Researcher: The target is a bacterial HTH arsR-type domain-containing protein, with the sequence MTKEFADLAKFLRVAGEDNRLKILCILKDGEHCVCEIVDNLDLPQNLISTHLKALKELKLVESRKEWKKVYYSVNKKTFKKYNSLLTNFLKNYE

The starting minibinder is DDDDEDEFDKMFPKLLDFSPAAKEAAHLIEELMKAGKNSKRQKRLIRILKELIKILQRFFKFFVDD

This is the structural model for those sequences.
């Protein structure tokens, strides 16, 4: 329980950063390569790449290679996991 | 004044609500881990956190649903 709460807090801090939220919103409608994410945000590509690394390290996004491009997408399993933790938290304190 | 805003632009104000809610929830979870079990402080933190969780779960549903 305590480890799960610590993991949840870390997830929320990473997902709650404004630029990382914008990236997640772009990825909401499907997979995108880094170039497409850069085209939608007025941010330097190296900063966007740093945000994608942070999101991937916490499994908020997944990546896959197709030909010469790397595509990113939302990791729905991670969001479902933390949503379940939030629901269980509410039940424990009803 | 009937502008065709991008759906993305309409989502941003709601997502900005998530950012402060997520930061506050993370802080309260950390405080909850420090609080004594069944304390008045714990009960207050849980009450506030329940409200924040409603916001967070709307956001999670947005990403999980097609």
């Amino acid at each position: 329980m305590t480890k799960e709460f610590a993991d949840l807090a870390k997830f929320l801090r990473v997902a709650g950063e404004d630029n990382r939220l914008k990236i997640l919103c772009i990825l909401k409608d499907g997979e995108h390569c880094v170039c497409e994410i850069v085209d939608n945000l007025d941010l330097p590509q190296n900063l966007i790449s740093t945000h994608l690394k942070a999101l991937k390290e916490l499994k908020l996004v997944e990546s896959r290679k197709e030909w010469k491009k790397v595509y990113y997408s939302v990791n729905k399993k991670t969001f479902k996991k933390y949503n379940s933790l939030l629901t269980n938290f509410l039940k424990n304190y009803e | 004044d009937d502008d065709d805003e991008d759906e993305f632009d309409k989502m941003f104000p709601k997502l900005l609500d998530f950012s402060p809610a997520a930061k506050e929830a993370a802080h309260l979870i950390e405080e909850l881990m420090k609080a004594g079990k069944n304390s008045k402080r714990q009960k207050r933190l849980i009450r506030i956190l329940k409200e924040l969780i409603k916001i967070l779960q709307r956001f999670f549903k947005f990403f999980v649903d097609d």

Modeller: All structures and binding outcomes here are computed, not measured in experiments.

Researcher: The first trial is K50R, in the binder's second helix. K50 lies against target L90 and Y93 and hydrogen-bonds to the Y93 backbone. What does arginine do?

Modeller: It is predicted to be neutral, so the starting design remains the template. R50 keeps the contact with L90 and loses Y93, which binder Q42 now touches. That exchange may explain the even result.

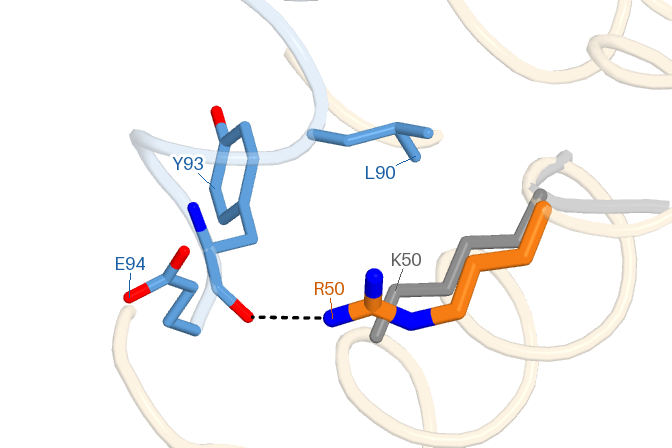
K50R near target L90, Y93 and E94, with the old side chain gray, the new one orange and target residues blue. In every panel, a dashed line is a polar contact in that particular model; the discussion ignores those that don't recur across predictions.

Researcher: What about S19A/V64I? S19, in the first helix, hydrogen-bonds to target D18 and the G16 backbone. V64, late in the second, touches target F79 and K80.

Modeller: The pair is predicted to strengthen binding and becomes the template. A19 gives up the hydrogen bonds and rests against G16, while the longer I64 adds target N83. The backbone of binder F62 also bonds to target K28. Better packing may outweigh the lost polar contacts, though neither substitution is tested alone.

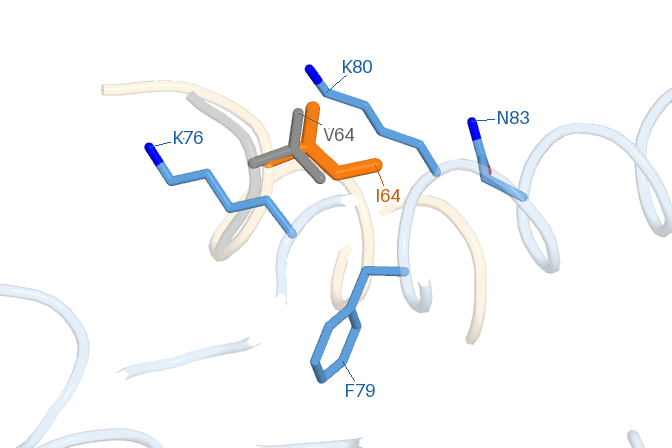
V64I beside target K76, F79, K80 and N83.

Researcher: L56F/F60Y enlarges two residues in the second helix. L56 touches target L12 and L86, and F60 sits among target F11, F79, Y82, N83 and L86.

Modeller: This design scores below the template and is dropped. F56 reaches F11, L12 and A15 but leaves L86, and Y60 retains only F79 and N83. A larger ring beside an added hydroxyl may fit poorly on this largely nonpolar surface.

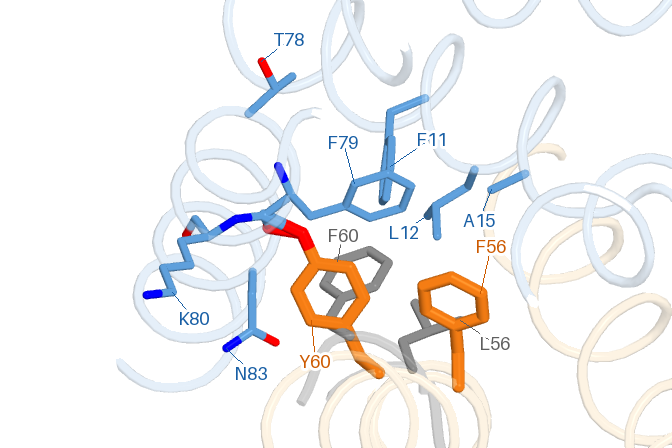
L56F and F60Y with target F11, L12, A15, F79 and N83.

Researcher: How does L32M/F59M fare? L32, in the first helix, meets target F89, and F59, in the second, meets target L21 and F79.

Modeller: Predicted binding is essentially unchanged, and the template stays. M32 still meets F89, but M59 only grazes L21. The aromatic ring at 59 may be dispensable here.

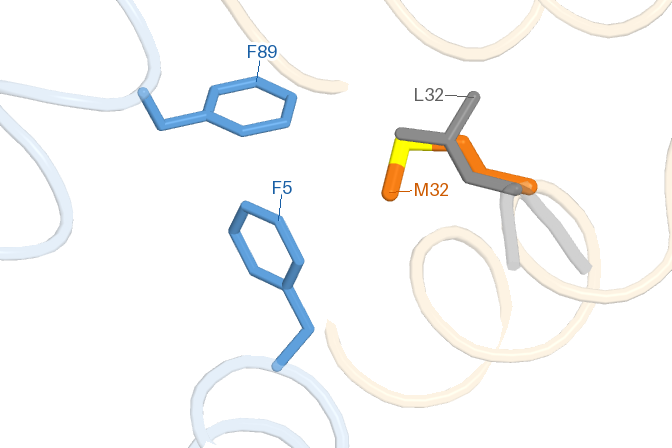
L32M next to target F5 and F89.

Researcher: Next is L49M/L56Q, both in the second helix. L49 rests on target F89, and L56 on target L12 and L86.

Modeller: It is expected to be a weaker binder, so it is set aside. M49 keeps F89, whereas Q56 keeps only L12. Placing a polar amide among leucines is a plausible cost, although the methionine could contribute.

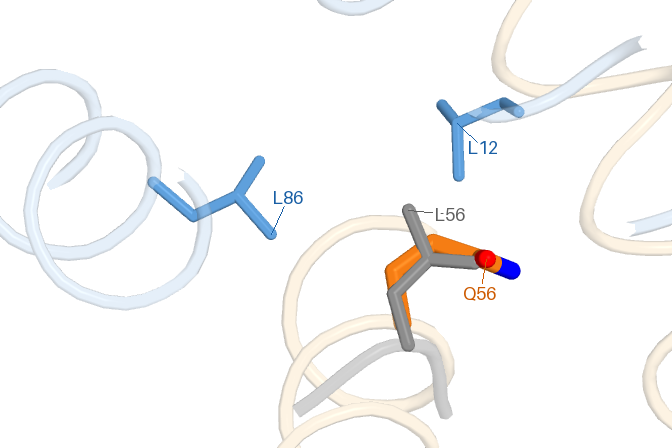
L56Q with target L12 and L86.

Researcher: And L15E/I46L/L49I/D65V? In the first helix, L15 covers target L21 and C25. In the second, I46 touches target F89 and Y93, and L49 touches F89. The backbone of D65, in the tail, bonds to target K28.

Modeller: The combination is predicted to be deleterious and is not kept. Positions 46, 49 and 65 hold their partners, but E15 makes no lasting contact. Putting a charge on a nonpolar patch is the likeliest cause, though it isn't isolated.

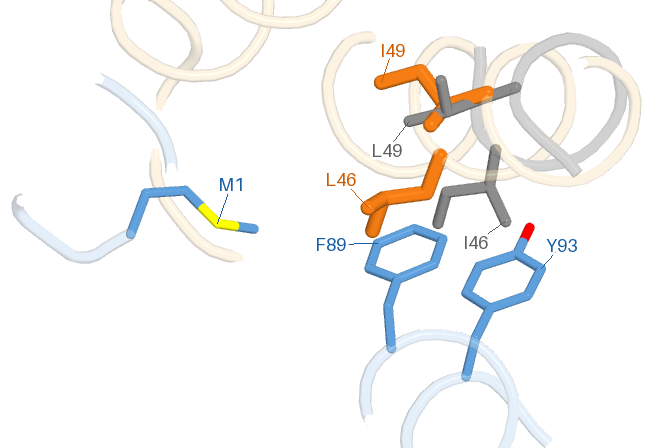
I46L and L49I near target M1, F89 and Y93.

Researcher: A22M/F60V grows one side chain and shrinks another. A22, in the first helix, touches only target L12, while F60 contacts target F11, F79, Y82, N83 and L86.

Modeller: This one is predicted to bind more tightly and takes over as the template. M22 extends across target F11, L12, A15 and G16, and V60 keeps the old partners except Y82. Methionine probably fills space that alanine leaves empty, but the gain belongs to the pair.

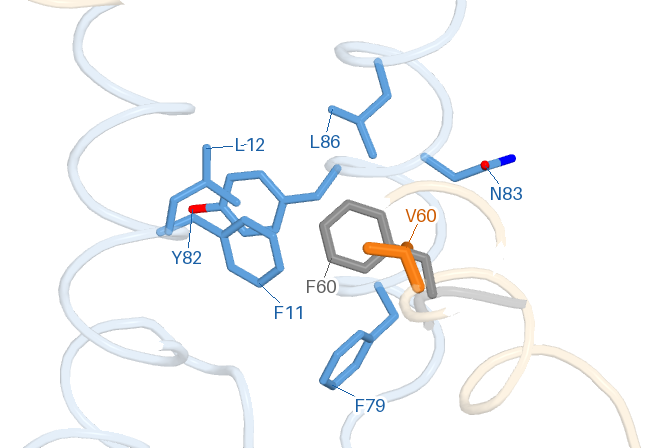
F60V among target F11, L12, F79, Y82, N83 and L86.

Researcher: What about L15I alone? In this template, L15 touches just target C25.

Modeller: It scores above the template and is carried forward. I15 reaches target L21 as well as C25. A few contacts elsewhere disappear, but branching closer to the backbone seems to suit this nonpolar patch.

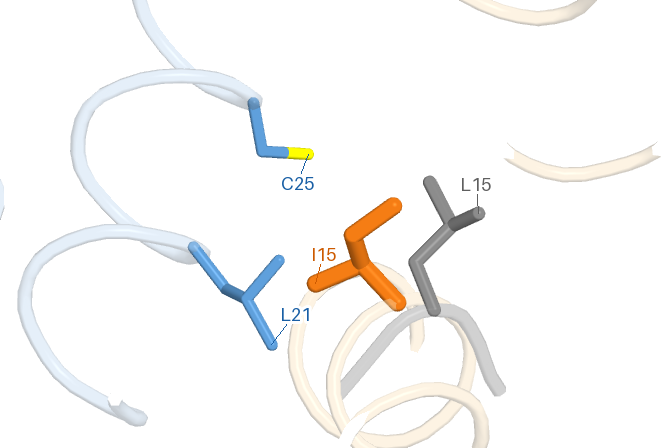
L15I beside target L21 and C25.

Researcher: Now K50R/D65S. K50 still lies on target L90 and Y93, bonding to the Y93 backbone, and the D65 backbone bonds to target K28.

Modeller: It scores level with the template, which is retained. R50 bonds to the backbones of L90 and Y93 and touches target E94, while S65 adds a side-chain bond to K28. Such bonds may gain little because water competes for the same groups.

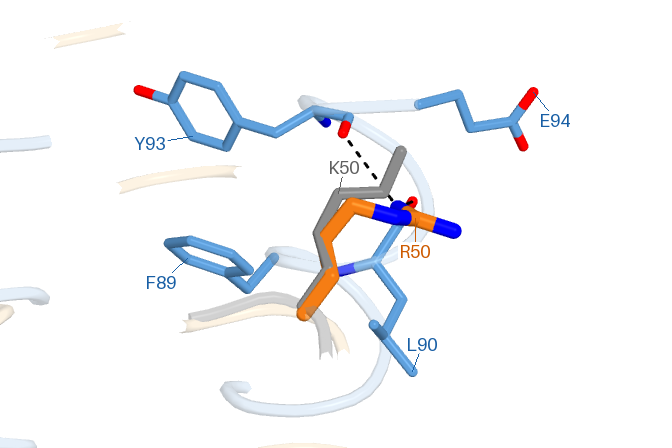
K50R with target F89, L90, Y93 and E94.

Researcher: K61R changes a lysine in the second helix that leans on target N83. Does it matter?

Modeller: The substitution is predicted to be neutral, so lysine stays. R61 hardly reaches N83, which suggests this contact contributes little.

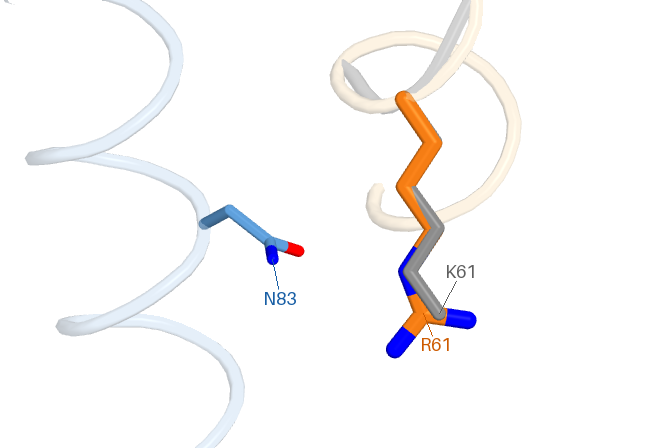
K61R near target N83.

Researcher: Then comes F12V/L32W/Q42W/I53F. In the first helix, F12 touches target K22, C25, I26 and L41, and L32 touches target F5 and F89. In the second, Q42 has no stable partner, and I53 meets target L86, F89 and L90.

Modeller: The result is expected to be a stronger binder and becomes the template. V12 keeps only C25, W32 holds F5 and F89, and W42 finds target Y93. F53 leaves L90 but spans F5, L8, L86 and F89. Large rings plausibly suit this aromatic region, where the target's terminal helices meet, though no single substitution can be credited.

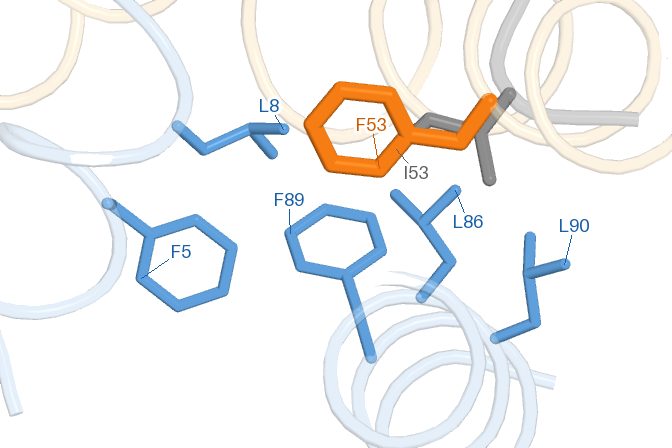
I53F among target F5, L8, L86, F89 and L90.

Researcher: What of M11I/W32A/K61R/F63L? M11, in the first helix, touches target C25, and W32 covers target F5 and F89. K61 meets target N83, and nearby F63 sits among target L24, K28, V74 and F79.

Modeller: Together they are predicted to weaken binding, and the template stands. I11 and A32 lose touch with the target, and L63 retains only L24 and F79. R61 hydrogen-bonds to N83, but that apparently cannot offset so much lost packing.

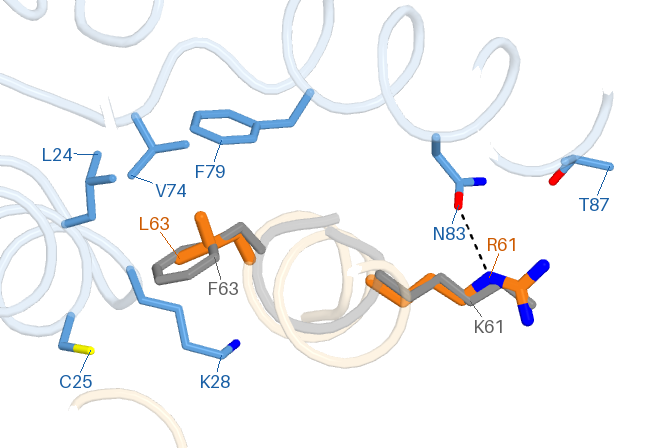
F63L and K61R with target L24, K28, V74, F79 and N83.

Researcher: The next trial is M22S/D66E. M22 lies across target L12, A15, G16 and L21, and D66, the binder's terminal residue, forms a salt bridge with target K76.

Modeller: It scores far below the template and is discarded. S22 touches only L12, bonding to its backbone, and E66 has no consistent partner. Binder M11 and V12 also lose target C25. A small polar residue probably leaves the nonpolar patch at 22 uncovered, though the salt bridge goes at the same time.

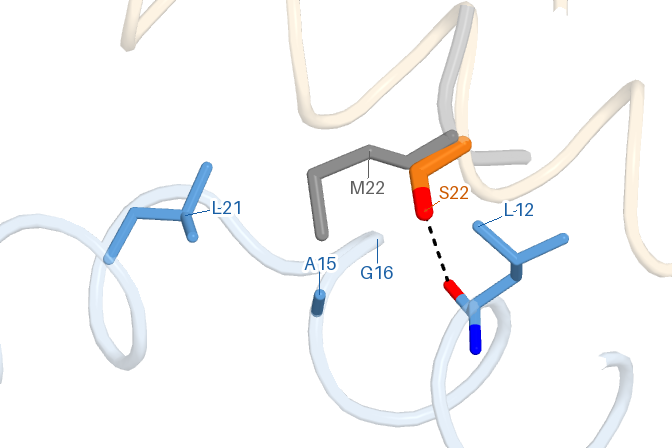
M22S beside target L12, A15, G16 and L21.

Researcher: How about V12M/M22F? V12 touches target C25, and M22 has the same partners, target L12, A15, G16 and L21.

Modeller: This design is predicted to bind more weakly, so neither substitution is kept. M12 adds target K22, and F22 keeps all of methionine's partners. Binder L16 loses L21, but the contacts offer no clear explanation.

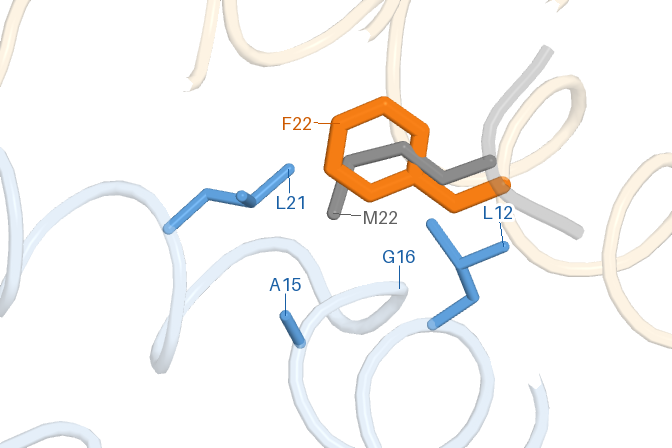
M22F, from V12M/M22F, with target L12, A15, G16 and L21.

Researcher: And M22F by itself, replacing the methionine over that same patch?

Modeller: It is predicted to be deleterious, so methionine stays. F22 touches target L12, A15 and G16, but not L21. Since the previous trial keeps that contact and also scores lower, losing L21 is unlikely to be the whole reason. A rigid ring may fit less comfortably than a flexible chain.

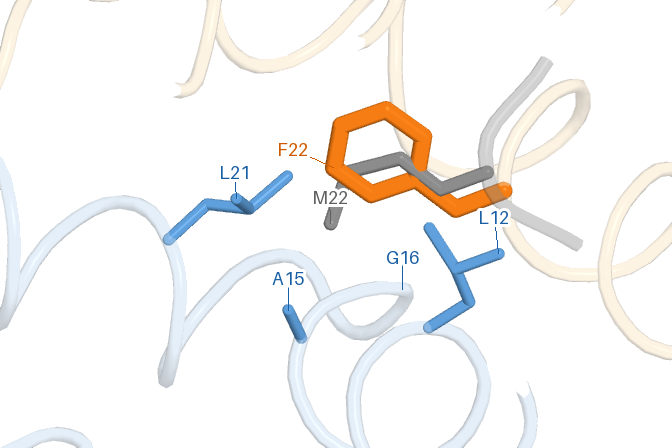
M22F alone, with target L12, A15, G16 and L21.

Researcher: M22F/Q57L also replaces a glutamine in the second helix. Q57 touches target L86 and hydrogen-bonds to target T87 and to the side chain and backbone of N83.

Modeller: The pair scores below the template and is dropped. F22 again misses L21, and L57 rests on N83 and L86 without the hydrogen bonds. M22F already scores lower alone, so the cost of losing those bonds is uncertain.

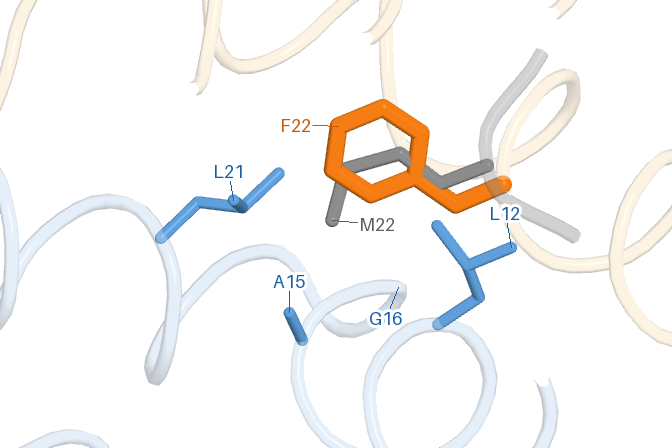
M22F, from M22F/Q57L, with target L12, A15, G16 and L21.

Researcher: L16N/M22Q puts two amides in the first helix. L16 lies against target D18, L21 and K22, next to the patch M22 covers.

Modeller: It is expected to be a much weaker binder, and the template is unchanged. N16 has no lasting contact, and Q22 retains only target G16, bonding to its backbone. Binder F8 and V12 lose target C25 too. As with serine at 22, a hydrogen bond seems a poor trade for nonpolar coverage, although L16N may share the blame.

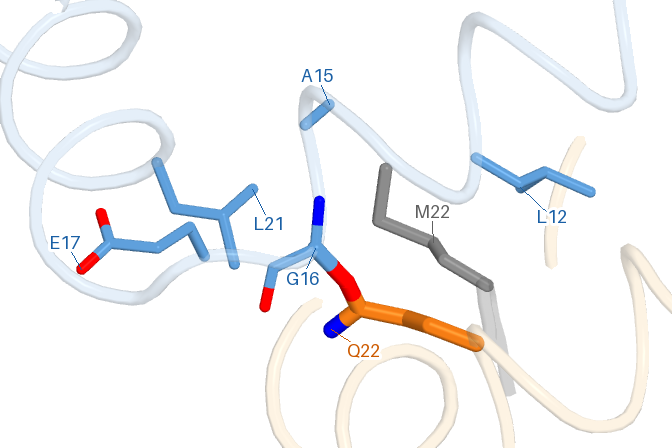
M22Q near target L12, A15, G16, E17 and L21.

Researcher: What does D66Q do? It removes the side-chain charge that pairs D66 with target K76.

Modeller: Predicted binding holds steady, so aspartate stays. Q66 loses the salt bridge, and its backbone bonds to target K28 while the bond from binder F62 disappears. The salt bridge thus looks dispensable, which points to position 22 as the likelier problem in M22S/D66E.

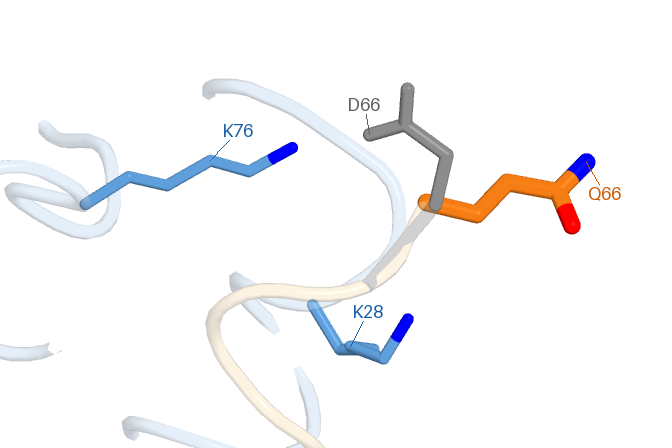
D66Q with target K28 and K76.

Researcher: Which design comes out best overall?

Modeller: The template from F12V/L32W/Q42W/I53F, which also carries S19A/V64I, A22M/F60V and L15I. It scores far above the starting design, and its interface is predicted with confidence. Its sequence is DDDDEDEFDKMVPKILDFAPAMKEAAHLIEEWMKAGKNSKRWKRLIRILKELFKILQRFVKFFIDD

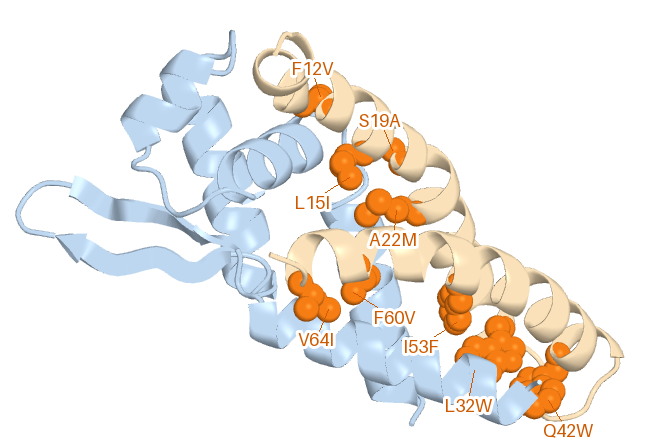
The final complex, with the target pale blue, the binder pale orange and side chains that differ from the start as orange spheres.

Researcher: So what does this target want from a binder?

Modeller: The predictions favor broad nonpolar coverage with well-matched shapes. In the binder's first helix, that means isoleucine at 15 against target L21 and C25, and flexible methionine at 22 across target L12, A15, G16 and L21. Leucine at 16 and methionine at 11 extend that surface.

As a group, aromatics at binder 32, 42 and 53 are favored against target F5, F89 and Y93. Further along, the best design has L56 on target L12, with V60, F63 and I64 around target F79. It also keeps binder E30 paired with target R13 and binder Q57 bonded to target N83 and T87, though neither is tested alone.

The predictions argue against phenylalanine at 22 and, from combined substitutions, against polar residues at 15, 16, 22 or 56, extra bulk at 56 and 60, and shrinking 32 and 63. Adjusting the polar contacts at 50, 61, 65 or 66 is expected to gain little.